Researcher: A phenylalanine in a helical stretch of the target, a DUF190 domain-containing protein from Larsenimonas, meets both the framework and CDR3 of this nanobody.

The target is MNGFEVLFMAPEGRRHQGEQVLEKVISLASELGINSYTRRLDTEAQGQNGRTHSAHFFELADRPEEVMFVLDDHHCNELIKVVTAAELPLFCLKRPIEYWQLGATT

The starting binder is QVQLQESGGGTVQPGGSLKLSCSAAPETFSSFSAVGWFRQAPGQEREFVAGISLSRGTTYYADSVKGRFTISRDNAMNAVYLQMNSVKAEDTAVYYCAAMRLDISFGRPIYYLYWGQGTQVTVSS

Predicted starting complex, target first:
């Protein structure tokens, strides 16, 4: 199958107009009938070197969070359209992919 | 430019209490990921005292202040507090508020660290 991997990225807990931005992405996707996604919290990210701050303080900071979808062309275009219209402060990437299900359940 | 401002410093007797406050402007704390209190005594390096994750609500306390200090947040007042109870002579220091923000800039995580000017706390009999 041909389609897209679509990834939305923001700091964990990032809010926009009272809503968490990645929760809003998931909600907008659900309104389009897109109910499957993968959510990841990055356990490590490189940023500014903090020689003057404690490792304990850095551990309290947000981590990058990602919501990923595997979509056909139509759902990909519709999701990006509605998320763009919501003006959410997040990073988006889109990758063309080939995908298929392996094993006896395909 | 974000500015952090501490208040509530002063002189307190051993065993007494003091409440420090940190405010942010022009942004509110809702745009930050974590807020912490550091302190620096004369001739010492700045040390982390207490912190709070603004998204998770989890807290951290240095061993030297556990059970005596409490960090808290007030969204209505747009403030973060350090309640200092049962203070000791070794708590004498300049106390700094610090705030951290994570941005994702073109897929790159960038951590911004902001400092206040500091407020003096003096524990004396």
């Amino acid at each position: 199958m041909n389609g897209f991997e679509v990834l939305f990225m923001a700091p964990e807990g990032r809010r926009h107009q009272g809503e968490q931005v990645l929760e809003k992405v998931i909600s907008l996707a659900s309104e389009l009938g897109i109910n499957s996604y993968t959510r990841r919290l990055d356990t490590e990210a490189q940023g500014q070197n903090g020689r003057t701050h404690s490792a304990h303080f850095f551990e309290l900071a947000d981590r990058p969070e990602e919501v990923m979808f595997v979509l056909d062309d139509h759902h990909c275009n519709e999701l990006i359209k509605v998320v763009t219209a919501a003006e959410l402060p997040l990073f988006c990437l889109k990758r063309p992919i080939e995908y298929w299900q392996l094993g006896a359940t395909t | 430019q974000v500015q952090l401002q501490e208040s509530g410093g002063g002189t307190v007797q051993p065993g007494g209490s003091l409440k420090l406050s940190c405010s942010a402007a022009p942004e509110t704390f809702s745009s930050f990921s974590a807020v912490g209190w550091f302190r620096q005594a004369p001739g010492q390096e700045r040390e982390f005292v207490a912190g709070i994750s603004l998204s998770r609500g989890t807290t951290y306390y240095a061993d030297s202040v556990k059970g005596r200090f409490t960090i808290s947040r007030d969204n209505a007042m747009n403030a973060v507090y350090l309640q200092m109870n049962s203070v000791k002579a070794e708590d004498t220091a300049v106390y700094y508020c610090a705030a951290m923000r994570l941005d994702i800039s073109f897929g790159r995580p960038i951590y911004y660290l902001y400092w206040g000017q500091g407020t003096q706390v003096t524990v004396s009999s």

Modeller: That is target F57, numbering sequentially along each chain. None of these binders has been made or assayed; structures and outcomes alike are computed.

Researcher: Binder I104, in CDR3, contacts target M9, A10, P11, P64 and F91; Y112 has no steady partner. Say what I104→V with Y112→A does to the interaction.

Modeller: It is predicted to loosen it. V104 keeps only target F91. Valine may underfill this hydrophobic patch, though either change could be responsible.

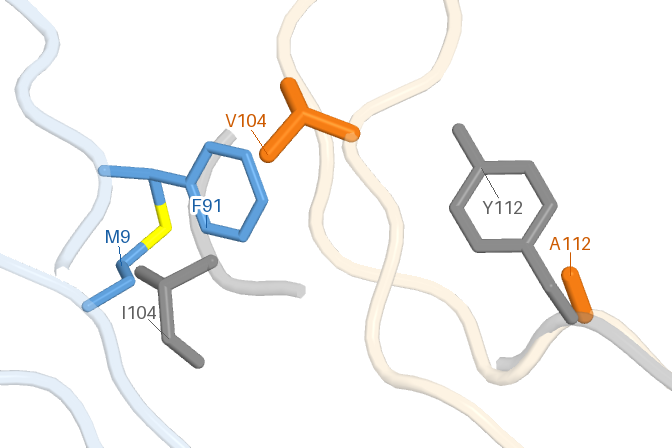
I104→V and Y112→A near target M9 and F91, old binder overlaid on the new pose, with old side chains gray, new ones orange and target residues blue. Dashes in these pictures mark polar contacts in a single prediction; a bond that most other predictions lack is treated as absent in the text.

Researcher: Consider I104→V with F106→L, whose CDR3 phenylalanine grazes target F91. Does that raise, lower or preserve binding?

Modeller: It preserves predicted binding, and we keep the starting design. V104 holds target M9, A10 and P11, while binder P109 picks up M9 and P64, perhaps compensating. Valine can apparently be tolerated.

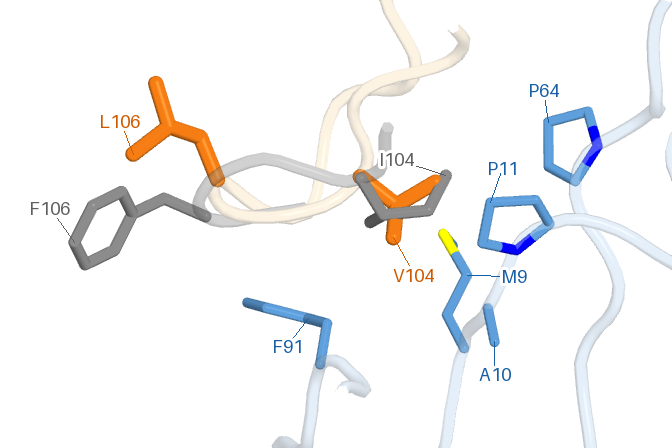
I104→V and F106→L beside target M9, A10, P11, P64 and F91.

Researcher: Binder S33, in CDR1, touches target A61 and hydrogen-bonds to D62's backbone. R56, in CDR2, salt-bridges target E12 and bonds to the backbone of E59, L60 and A61. Classify S33→K with R56→Y.

Modeller: Strongly affinity-reducing in the prediction, with no reliable pose. Tyrosine cannot reproduce arginine's charge and multiple hydrogen bonds, and lysine may crowd the interface.

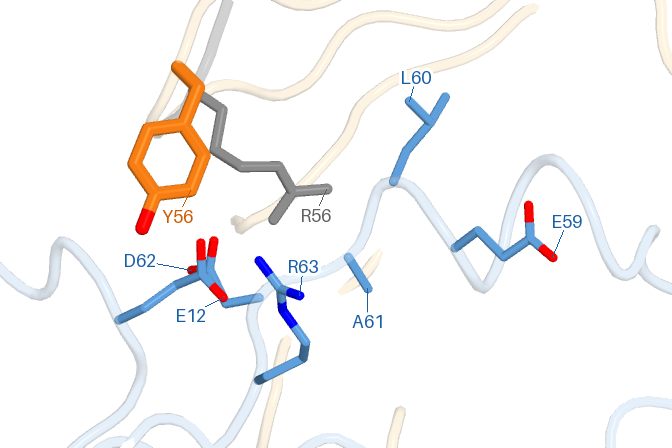
R56→Y laid onto the earlier pose, near target E12 and E59 through R63.

Researcher: Binder A34, in CDR1, rests on target L60. Would A34→M tighten or loosen the grip?

Modeller: Loosen it, by prediction. Methionine also reaches target F57, but binder S33 loses its hydrogen bond to D62. The bulk probably displaces its neighbours.

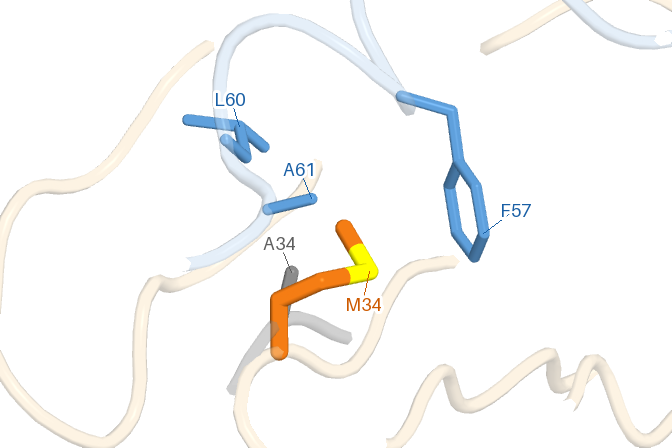
A34→M with target F57, L60 and A61.

Researcher: What does S33→G do alone, removing the serine against target A61 and D62?

Modeller: It tightens the modelled interaction and becomes the working design. Glycine only brushes target L60 and D62, while framework F38 gains target S54. Extra room or backbone freedom may outweigh the lost hydrogen bond.

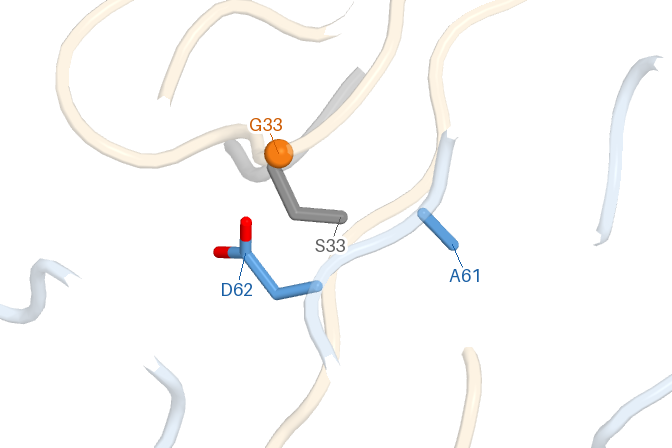
S33→G beside target A61 and D62.

Researcher: Binder A34 now contacts target F57 and L60, and I110, in CDR3, skims target N49. Consider A34→T with I110→T.

Modeller: Predicted binding is preserved, and neither change is kept. T34 adds a hydrogen bond to target L60's backbone, but binder D103 loses its salt bridge with target R14. Gains and losses may cancel.

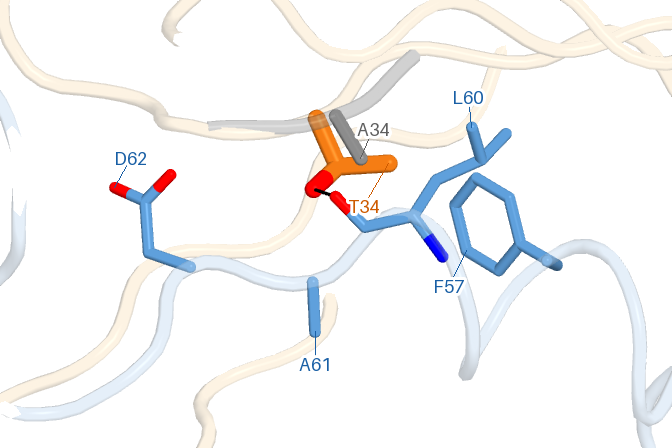
A34→T with target F57, L60, A61 and D62.

Researcher: Binder G33 makes only glancing contact. Y111, in CDR3, lies against target A45, G50, F58 and A61 and bonds to D62's backbone. How would you classify G33→K with Y111→N?

Modeller: As sharply reducing predicted affinity; no dependable pose emerges. Asparagine lacks the ring's surface and reach, but lysine at 33 is again a suspect.

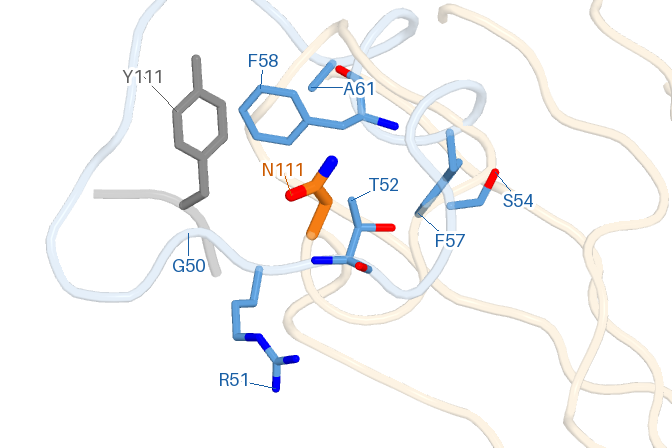
Y111→N laid onto the earlier pose, near target G50, F57, F58 and A61.

Researcher: In CDR2, S53 touches target L60, and Y60 both contacts and hydrogen-bonds to target H56. Would S53→T with Y60→H tighten or loosen things?

Modeller: The pair is expected to loosen them. H60 retains the target histidine and T53 bonds to target L60's backbone, but binder R56 loses its backbone hydrogen bonds. That disturbance may be the cost.

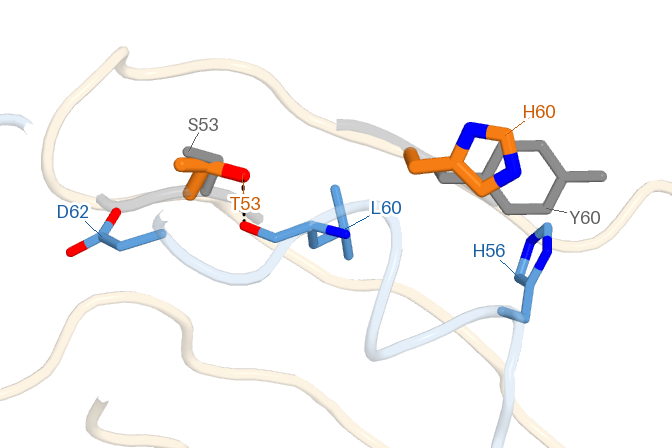
S53→T and Y60→H near target H56, L60 and D62.

Researcher: Binder D103, in CDR3, pairs with target R14, and F106 grazes target F91. Say what D103→E with F106→W does.

Modeller: It tightens the computed interaction, and both changes enter the working design. The salt bridge stays and tryptophan still only grazes F91, so the contacts don't explain the gain.

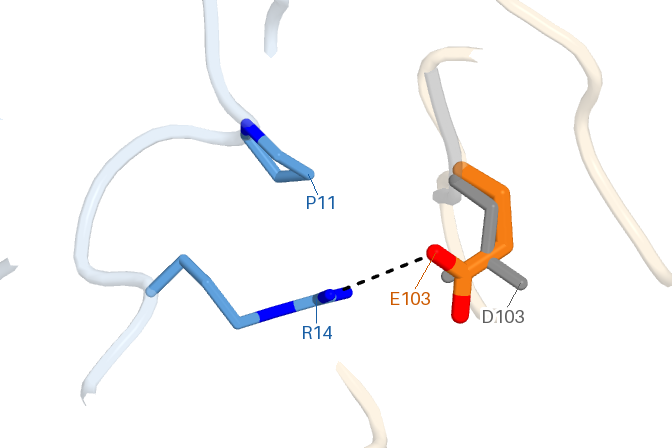
D103→E beside target P11 and R14.

Researcher: Binder Y60 holds target H56. L102, in CDR3, contacts target P11, D62, R63 and P64, with a backbone bond to R14. Do Y60→Q and L102→Y raise, lower or preserve binding?

Modeller: They lower it in the model. Q60 adds target E59 and L60, and Y102 adds A45, but binder M100 loses target F58 and Y111 its bond to D62. The larger ring may push CDR3 out of position.

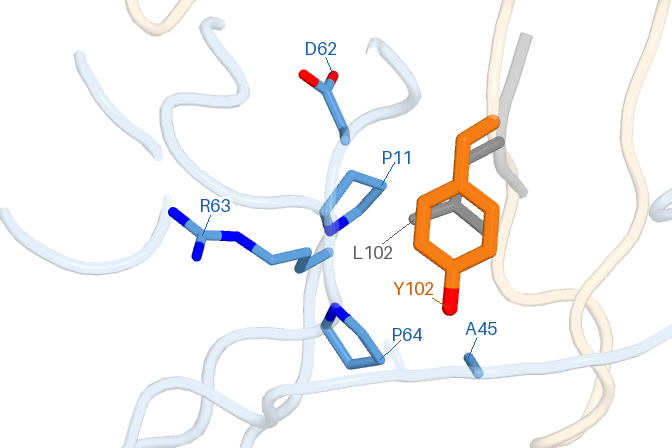
L102→Y among target P11, A45, D62, R63 and P64.

Researcher: Binder S31, in CDR1, brushes target R14, and I104 covers its hydrophobic patch. Classify S31→G with I104→N.

Modeller: Affinity-reducing, as predicted. G31 still brushes R14, while N104 retains only target F91. A polar amide probably suits that surface poorly.

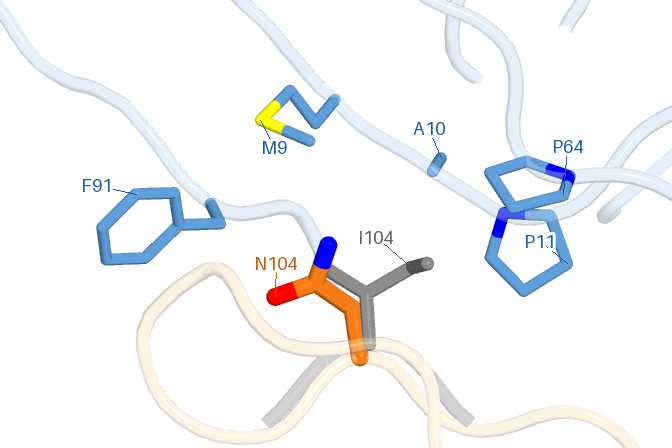
I104→N with target M9, A10, P11, P64 and F91.

Researcher: Binder S53 now touches target L60 and bonds to its backbone. What would S53→W do to the grip, together with I104→P on that same hydrophobic patch?

Modeller: Loosen it greatly, the prediction says, leaving no trustworthy pose. Tryptophan may not fit serine's space, and proline could distort CDR3.

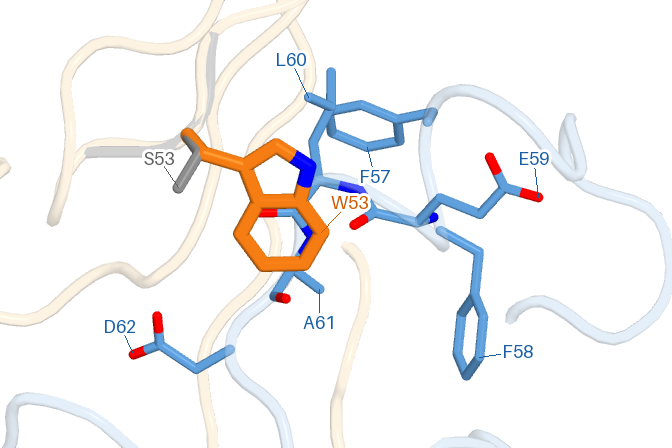
S53→W laid onto the earlier pose, near target F57 through D62.

Researcher: Binder M100, in CDR3, contacts target F57, F58 and A61. Y111 shares the last two, touches A45 and bonds to Q48 and D62. What do M100→S and Y111→R do?

Modeller: They severely weaken the predicted interaction, and the pose is uncertain. Polar and charged replacements likely strip the hydrophobic cover from the target's phenylalanines.

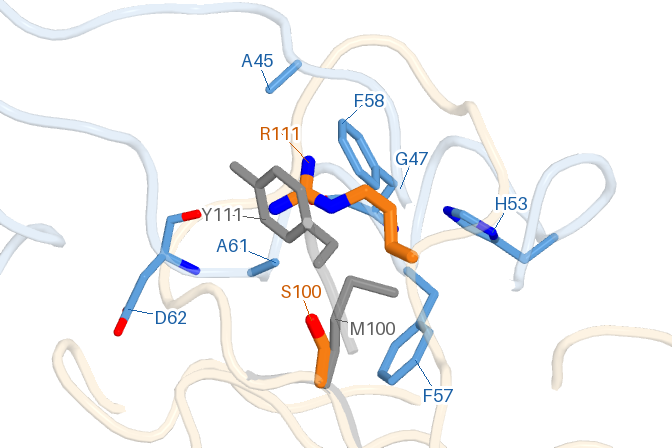
M100→S and Y111→R laid onto the earlier pose, near target A45, F57, F58, A61 and D62.

Researcher: Neither F32 in CDR1 nor Y112 in CDR3 steadily touches the target. Consider F32→L with Y112→T.

Modeller: They raise predicted binding and join the working design. L32 still has no partner and T112 just reaches target Q48, but binder S31 settles against target R14 and S55 bonds to E12's backbone. The benefit may come indirectly, through loop shape.

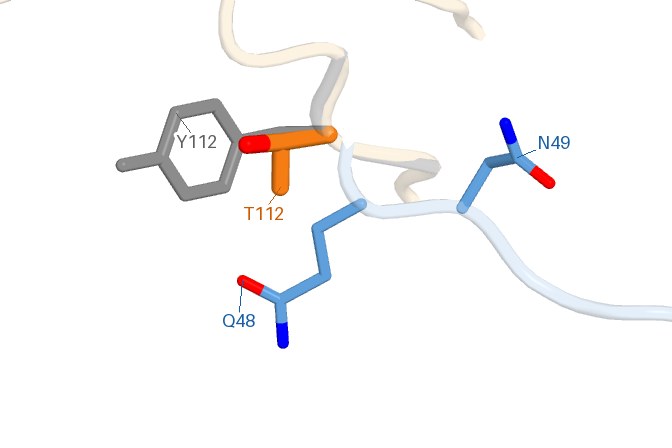
Y112→T near target Q48 and N49.

Researcher: In CDR2, G51 skims target L60, while S53 bonds to its backbone. Classify G51→D with S53→G.

Modeller: Expected to reduce affinity. G53 loses that bond. D51 contacts target L60 and bonds to F57's backbone, but framework F38 and F48 both lose F57. A carboxylate probably intrudes on this hydrophobic cluster.

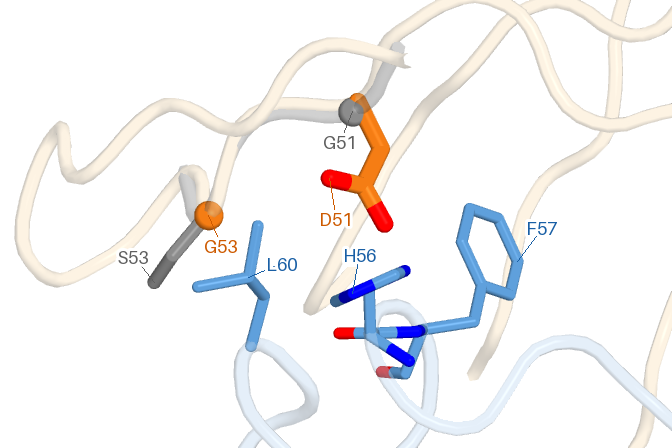
G51→D and S53→G near target H56, F57 and L60.

Researcher: Binder R56 holds target E12 and the E59 to A61 backbone, and lies against R63. L113, in CDR3, grazes target H53 and F57. Would R56→G with L113→N tighten or loosen the grip?

Modeller: Loosen it greatly, by computation. G56 makes no lasting contact, and N113's new bond to target R51's backbone seems a poor substitute for the arginine's network.

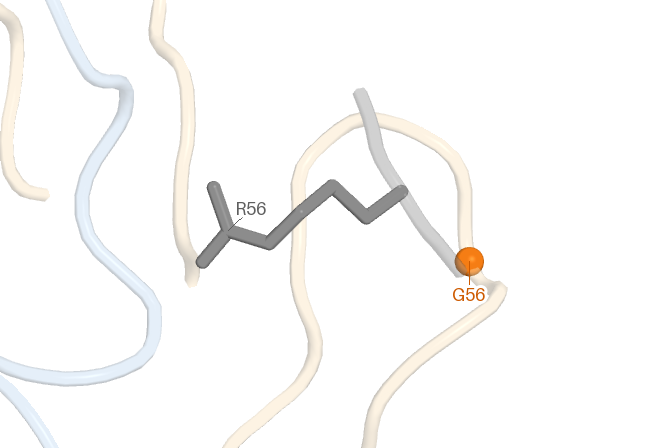
R56→G with the old binder overlaid on the new pose and no target residue close enough to draw.

Researcher: Binder A34 now touches target F57, L60 and A61. Say what A34→I does.

Modeller: It loosens the predicted interaction. Isoleucine keeps those partners, but binder S53 loses its bond to target L60 and S31 its contact with R14. As with methionine, the space seems too tight.

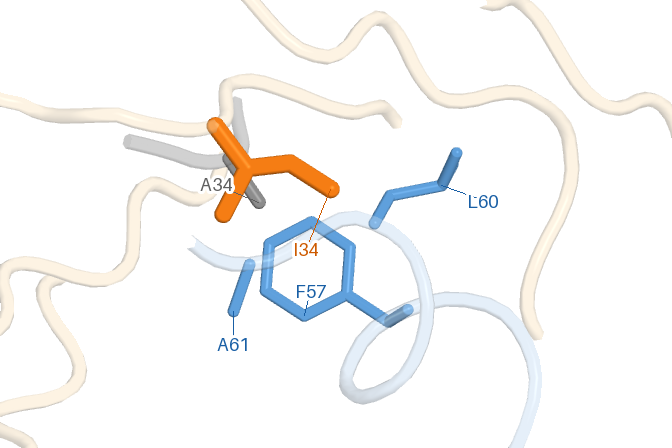
A34→I with target F57, L60 and A61.

Researcher: Which design is best overall?

Modeller: The working design carrying F32→L, S33→G, D103→E, F106→W and Y112→T. It is predicted to bind far better than the start, with a confident interface.

Its sequence is QVQLQESGGGTVQPGGSLKLSCSAAPETFSSLGAVGWFRQAPGQEREFVAGISLSRGTTYYADSVKGRFTISRDNAMNAVYLQMNSVKAEDTAVYYCAAMRLEISWGRPIYTLYWGQGTQVTVSS

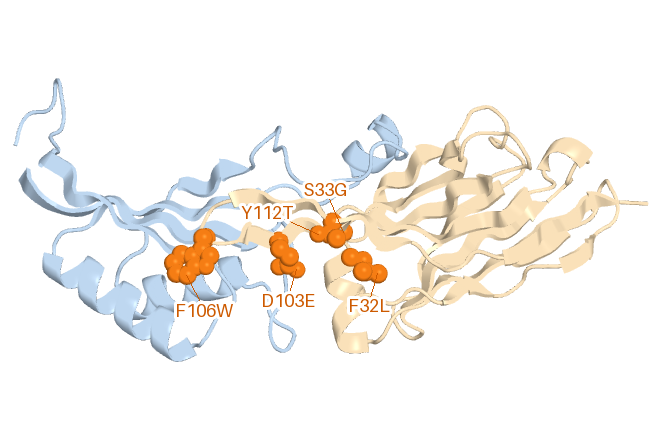
The final complex, target pale blue and binder pale orange, with side chains that differ from the start as orange spheres.

Researcher: What does this target want from a binder?

Modeller: The predictions favor hydrophobic cover for target F57, F58 and A61, shared among binder F38, F48, M100 and Y111, and aliphatic residues at binder 102 and 104 for the patch around target P11 and P64. They favor binder R56 facing target E12 and the helix backbone, an acid at binder 103 facing target R14, and tyrosine at binder 60 against target H56.

Near target L60, they favor small side chains: glycine at binder 33 and 51, alanine or perhaps threonine at 34, and serine at 53. Avoid bulk there, polar residues on the hydrophobic patches, and new contacts that displace existing ones. Only the preferences for glycine at 33 and against bulk at 34 rest on single changes; the rest are inferred from pairs and contacts.